Scientist: The target is a formyl transferase N-terminal domain-containing protein from a marine metagenome: MIRIYTKQRHISKITKFLNSLNIEHQIYTIKDNPSITPFDLGVSYCYPRKITDPLLSTPKKGFVNYHPAPLPMYKGPTELDDAIKNKEMQWGVTVHHMDKNYDSGPIIQIKKIDLHEPPTSPQELGALSHYFLFQLFKETVLDIYRGNAVTAK

The starting design is an 84-residue minibinder: MTIEEKEEEILEKVLKKLKEYADKIRKKSGNGKFSKKDLKKLYEAAEELLEKLAPKFRKNPDFNVNLIWRKIRKEIKKFKKEEE

Predicted starting complex, target first:
Amino acid sequence: MIRIYTKQRHISKITKFLNSLNIEHQIYTIKDNPSITPFDLGVSYCYPRKITDPLLSTPKKGFVNYHPAPLPMYKGPTELDDAIKNKEMQWGVTVHHMDKNYDSGPIIQIKKIDLHEPPTSPQELGALSHYFLFQLFKETVLDIYRGNAVTAK
Amino acid sequence: MTIEEKEEEILEKVLKKLKEYADKIRKKSGNGKFSKKDLKKLYEAAEELLEKLAPKFRKNPDFNVNLIWRKIRKEIKKFKKEEE
Repeated sequence: MIRIYTKQRHISKITKFLNSLNIEHQIYTIKDNPSITPFDLGVSYCYPRKITDPLLSTPKKGFVNYHPAPLPMYKGPTELDDAIKNKEMQWGVTVHHMDKNYDSGPIIQIKKIDLHEPPTSPQELGALSHYFLFQLFKETVLDIYRGNAVTAK
Repeated sequence: MTIEEKEEEILEKVLKKLKEYADKIRKKSGNGKFSKKDLKKLYEAAEELLEKLAPKFRKNPDFNVNLIWRKIRKEIKKFKKEEE
């Protein structure tokens, strides 16, 4: 079973995708009480709080984090503004293993985004990043859950 | 690069809905202008509409969301300019 820690706006698309694959899952937001009952994989998907022990070590397969920027260069919290200042033509979104630090742990995959032109607003880049983050989630979460190697497509 | 006929249908639906959101935002704004929060809402609506409307086209290996997104950006910029 997969537990998803996320924001309200992401629940519907995540649930629809996992249900279409008959994957058992539970959704948690900041409004839910933490639970340390056993589960197989933890997923942090734009979750606004740190995930710490004992929850972090509860799932047998650990936690993975879906981060809407390319790591390690864009760890937050000003990453979108920094990308605008740097006139980035290449962007990305990242899935990585979680450890005690929010945006650290081994990188599993970066999904590259070719911007074709520098972004002009953090609002635009943020929304585009979230679109591709969900594509990355759909491309990787099953292989991570099954313990398969994740390969770039 | 060209957008396939089906991708143009997605774009048209997204742009129609975005115009409806933009009009609602202007109605609620006391001065008819878009704030940074309003701009964020428009781009978030575009993201969500594209994800909702694209599923039947994602099987196409040449589906190019970046080209559709550039056209969405142009239309959102036009909505901003309509305040002046």

Where do they meet?

Colleague: The binder's second and third helices lie against the target's helical stretch from Q123 to K138, the loop before it, and R9 and K13. All structures and outcomes here are computed, and none has been confirmed by experiment.

Scientist: Could E47R, in the binder's second helix, weaken the interaction?

Colleague: Yes, it likely weakens it greatly. E47 forms salt bridges with the target's R9 and K13 and rests against H130 and Y131. With arginine, no reliable binding arrangement emerges, probably because positive charge now faces positive charge.

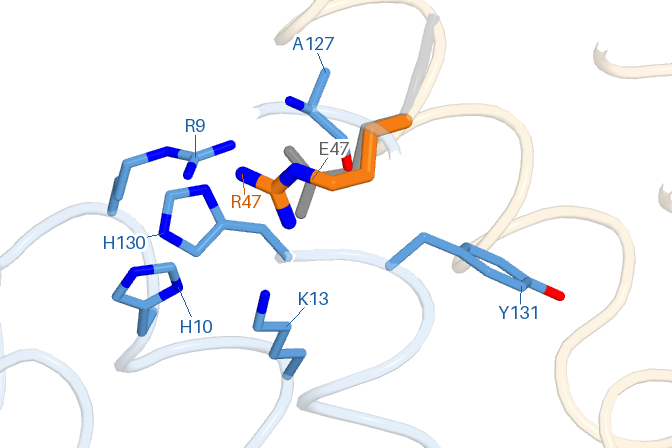
E47R laid onto the earlier pose near target R9, K13, H130 and Y131, with the old side chain gray, the new one orange and target residues blue. The close-ups each come from a single predicted structure, whose polar contacts are dashed; the discussion ignores those that don't recur across predictions.

Scientist: Would K40N, earlier in that helix, be a step backward?

Colleague: Yes, predicted binding worsens. Both side chains touch the target's Q123, so the local contact doesn't explain it. Elsewhere, binder Y43 gains target A127, but binder E48, N66 and W69 lose their links to target R9, D114 and E124, respectively.

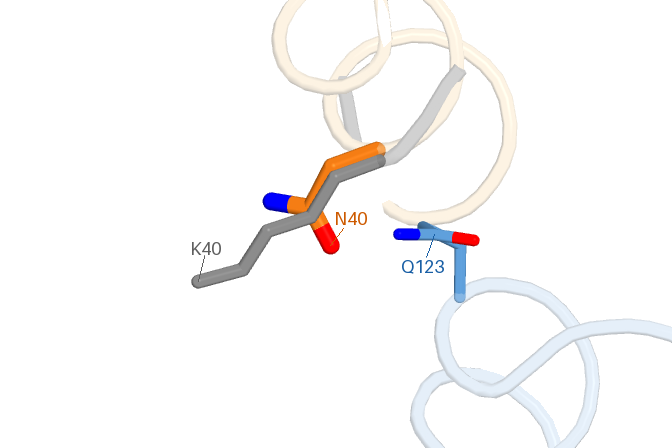
K40N beside target Q123.

Scientist: Should E51G, also in the second helix, be avoided?

Colleague: Yes, predicted binding drops sharply. E51 lies against the target's Y131 and F134, hydrogen-bonds to Q135 and pairs with K138. Glycine has no side chain for these jobs and can loosen a helix, which may be why the complex becomes uncertain.

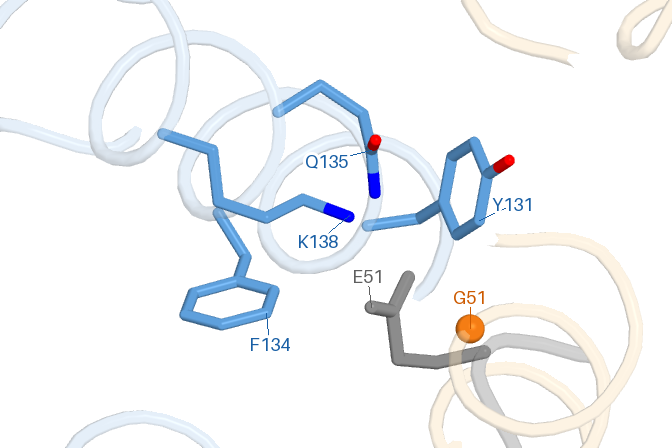
E51G near target Y131, F134, Q135 and K138.

Scientist: Does E47D weaken binding?

Colleague: No, it is predicted to strengthen it. Aspartate keeps the target's R9 and Y131 while letting go of K13 and H130. Binder E44 gains a salt bridge to R9, W69 reaches target Y131, and Y43 reaches A127. The shorter acid may let the helices settle better, despite the same losses elsewhere as with K40N. This variant becomes the parent sequence.

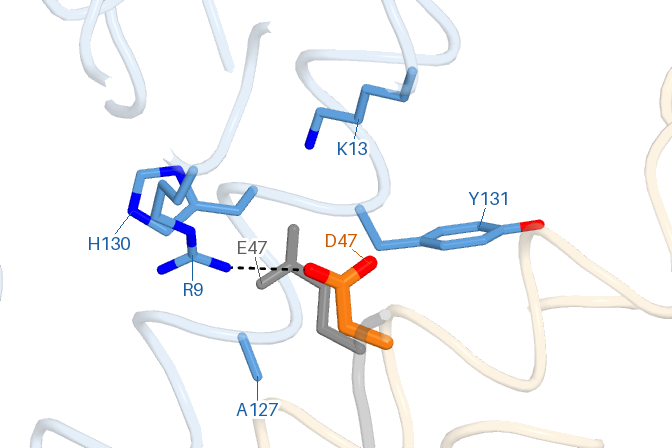
E47D near target R9, K13, H130 and Y131.

Scientist: Tell me plainly whether E44N with R70V helps or harms.

Colleague: It harms predicted binding badly, leaving the binder's placement unresolved. E44, in the second helix, pairs with the target's R9, and R70, in the third, leans on H116. Asparagine lacks the charge and valine the reach, but this variant can't separate their effects.

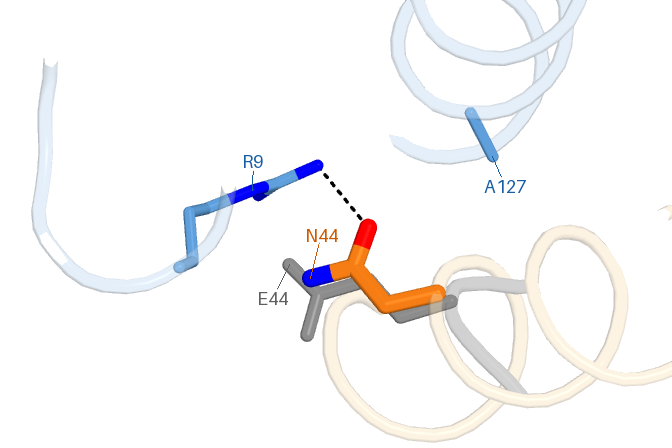
E44N near target R9 and A127.

Scientist: Is the K74R variant worse at binding than the parent sequence?

Colleague: Yes, far worse in the prediction, with no trustworthy pose. K74, in the third helix, has no lasting target contact, and arginine keeps its charge, so the contacts offer no explanation.

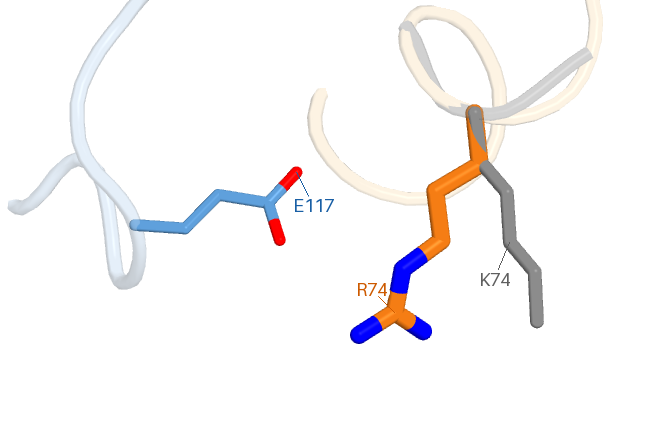
K74R near target E117.

Scientist: Could R70V with K71E, both in the third helix, weaken the interaction?

Colleague: Yes, it likely weakens it severely, and no dependable complex emerges. R70 touches the target's H116, while K71 has no regular partner. Removing positive charge near the target's acidic E117 could matter, though neither edit is isolated here.

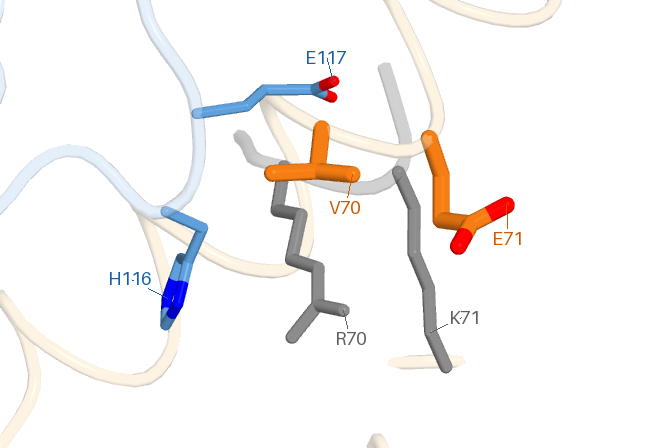
R70V and K71E near target H116 and E117.

Scientist: Would P55E with L67K be a step backward?

Colleague: No, a large predicted step forward. In the second helix, P55 has no stable target contact, whereas E55 forms a salt bridge with the target's K138. Replacing proline may also steady the helix. Position 67, in the third helix, makes no consistent contact before or after. The bridge is a plausible cause, but the credit belongs to the pair, and both edits enter the parent sequence.

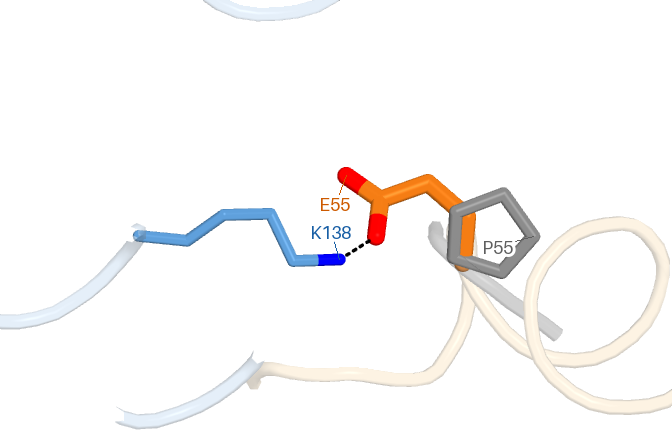
P55E beside target K138.

Scientist: Should D47E, restoring the original residue, be avoided?

Colleague: Yes, predicted binding falls steeply. Glutamate keeps the target's R9 and Y131 and adds K13, A127 and H130, yet binder E44 loses its bridge to R9 and binder R58 leaves K138. The extra length may shift the helix unfavorably, so touching more residues needn't help.

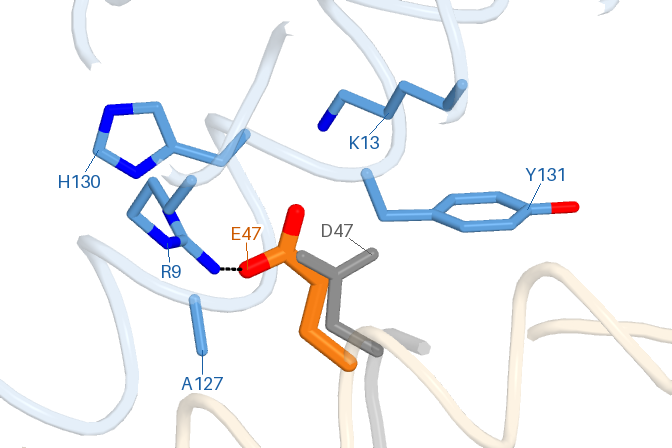
D47E near target R9, K13, A127, H130 and Y131.

Scientist: Does E51I weaken binding?

Colleague: Yes, markedly, according to the prediction, which finds no convincing pose. Isoleucine could suit the target's F134, but it cannot replace the glutamate's hydrogen bond to Q135 or salt bridge to K138. As with glycine, losing those polar links probably matters.

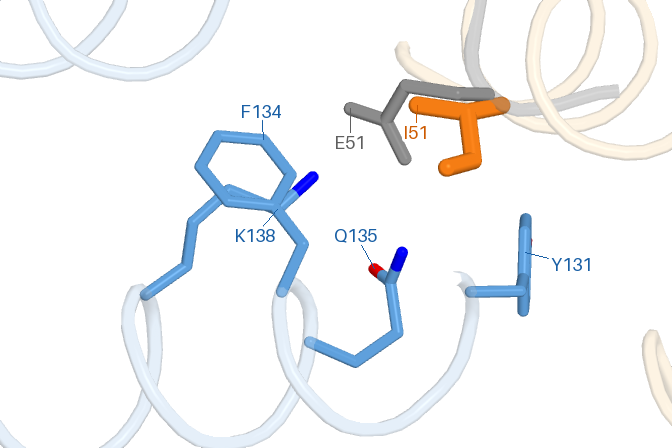
E51I laid onto the earlier pose near target Y131, F134, Q135 and K138.

Scientist: Does N66P, in the third helix, help or harm?

Colleague: It is expected to harm binding greatly, and the docking becomes uncertain. N66 only grazes the target's F132, so I suspect the backbone: proline lacks the amide hydrogen that helical bonding uses and may distort this stretch.

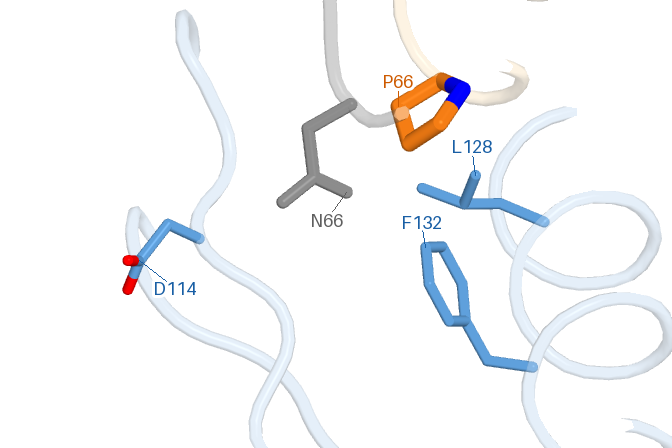
N66P near target D114, L128 and F132.

Scientist: Is the variant combining D47E and E51I worse than the parent sequence?

Colleague: Yes, its predicted binding is much worse. E47 adds the target's A127 and H130. I51 nestles against K13, Y131 and F134, but the bonds to Q135 and K138 are gone, and binder W69 trades target Y131 for E124. Each edit is damaging alone, and the new packing apparently can't compensate.

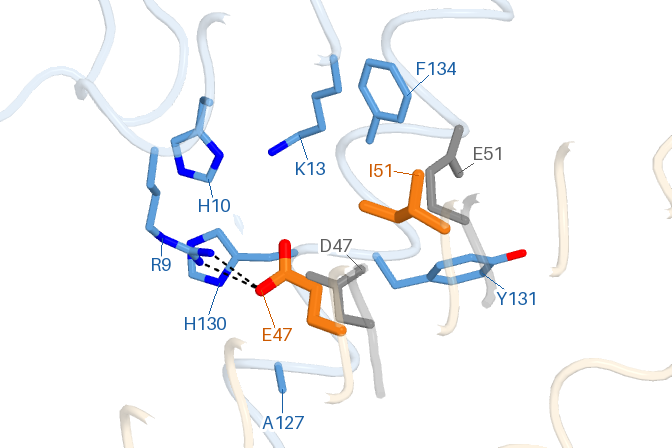
D47E and E51I near target R9, K13, H130, Y131 and F134.

Scientist: Could R70V by itself weaken the interaction?

Colleague: Yes, it likely weakens it considerably. In this parent sequence, R70 both touches and hydrogen-bonds to the target's H116. Valine keeps the touch but loses the bond, suggesting that a long polar side chain suits this spot. That may also contribute to both earlier pairs containing R70V.

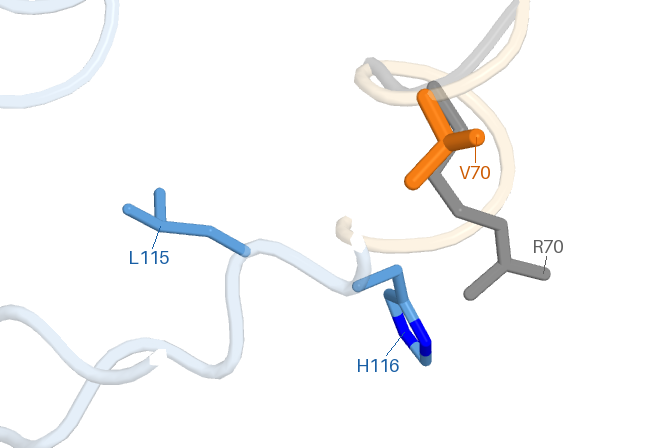
R70V near target L115 and H116.

Scientist: Would D47E with K74R be a step backward?

Colleague: Yes, modelled binding worsens greatly. E47 again spreads to the target's K13, A127 and H130, while binder E55 and R58 lose hold of K138. Position 74 has no persistent contact either way. D47E alone already causes a large drop, so arginine's share is unclear.

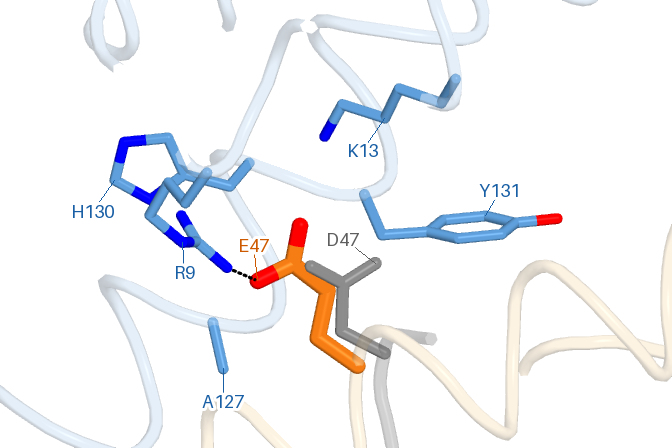
D47E near target R9, K13, A127, H130 and Y131.

Scientist: Should R58F, in the second helix, be avoided?

Colleague: Yes, computed binding drops heavily, with no settled pose. R58 rests against the target's K138 despite their like charges, so removing the charge might seem attractive. Perhaps a rigid aromatic ring fits this polar edge poorly, but the contacts don't establish that.

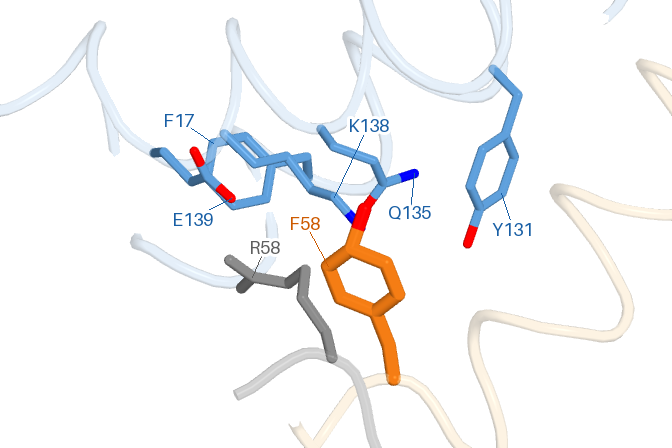
R58F near target F17, Y131, Q135, K138 and E139.

Scientist: Does N64D weaken binding?

Colleague: No, predicted binding looks about the same. This position, in the loop before the binder's third helix, holds no steady target contact with either residue, which may explain why the charge is tolerated. The parent sequence stays as it is.

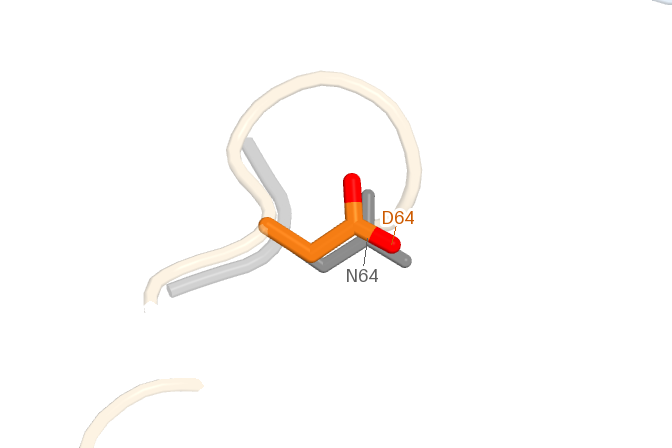
N64D, with no target residue close enough to be drawn.

Scientist: Which design comes out best overall?

Colleague: The one carrying E47D, P55E and L67K, with a confidently modelled interface and far better predicted binding than the start: MTIEEKEEEILEKVLKKLKEYADKIRKKSGNGKFSKKDLKKLYEAADELLEKLAEKFRKNPDFNVNKIWRKIRKEIKKFKKEEE

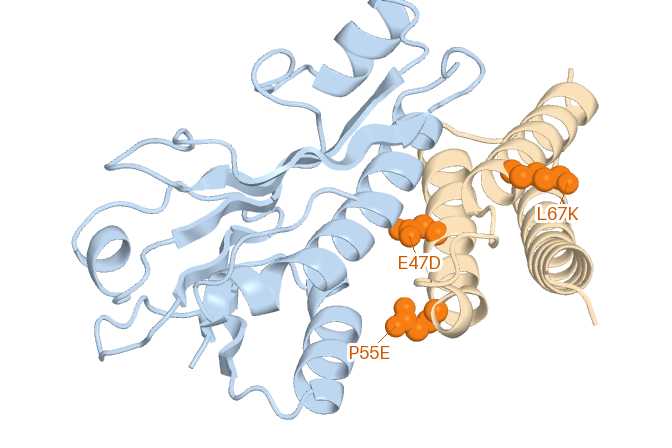
The final complex, with the target pale blue, the binder pale orange and side chains that differ from the start as orange spheres.

Scientist: So what does this target want from a binder?

Colleague: The predictions favor acids along the binder's second helix: E44 and the short D47 facing the target's R9, E51 engaging Q135 and K138, and E55 also facing K138, though its benefit is seen only alongside K67. On the third helix they favor R70 bonding to target H116, while R73 and K77 pair with the target's acidic patch at E117 and E124.

Between these charged regions, binder Y43, L50, V65 and W69 cover the target's A127, L128, Y131 and F132. Aromatic and nonpolar side chains look suitable there, although no variant changes them.

The predictions argue against a longer or positive residue at binder position 47, glycine or isoleucine at 51, proline at 66 and valine at 70. They also favor keeping K40, R58 and K74, for reasons the contacts leave open.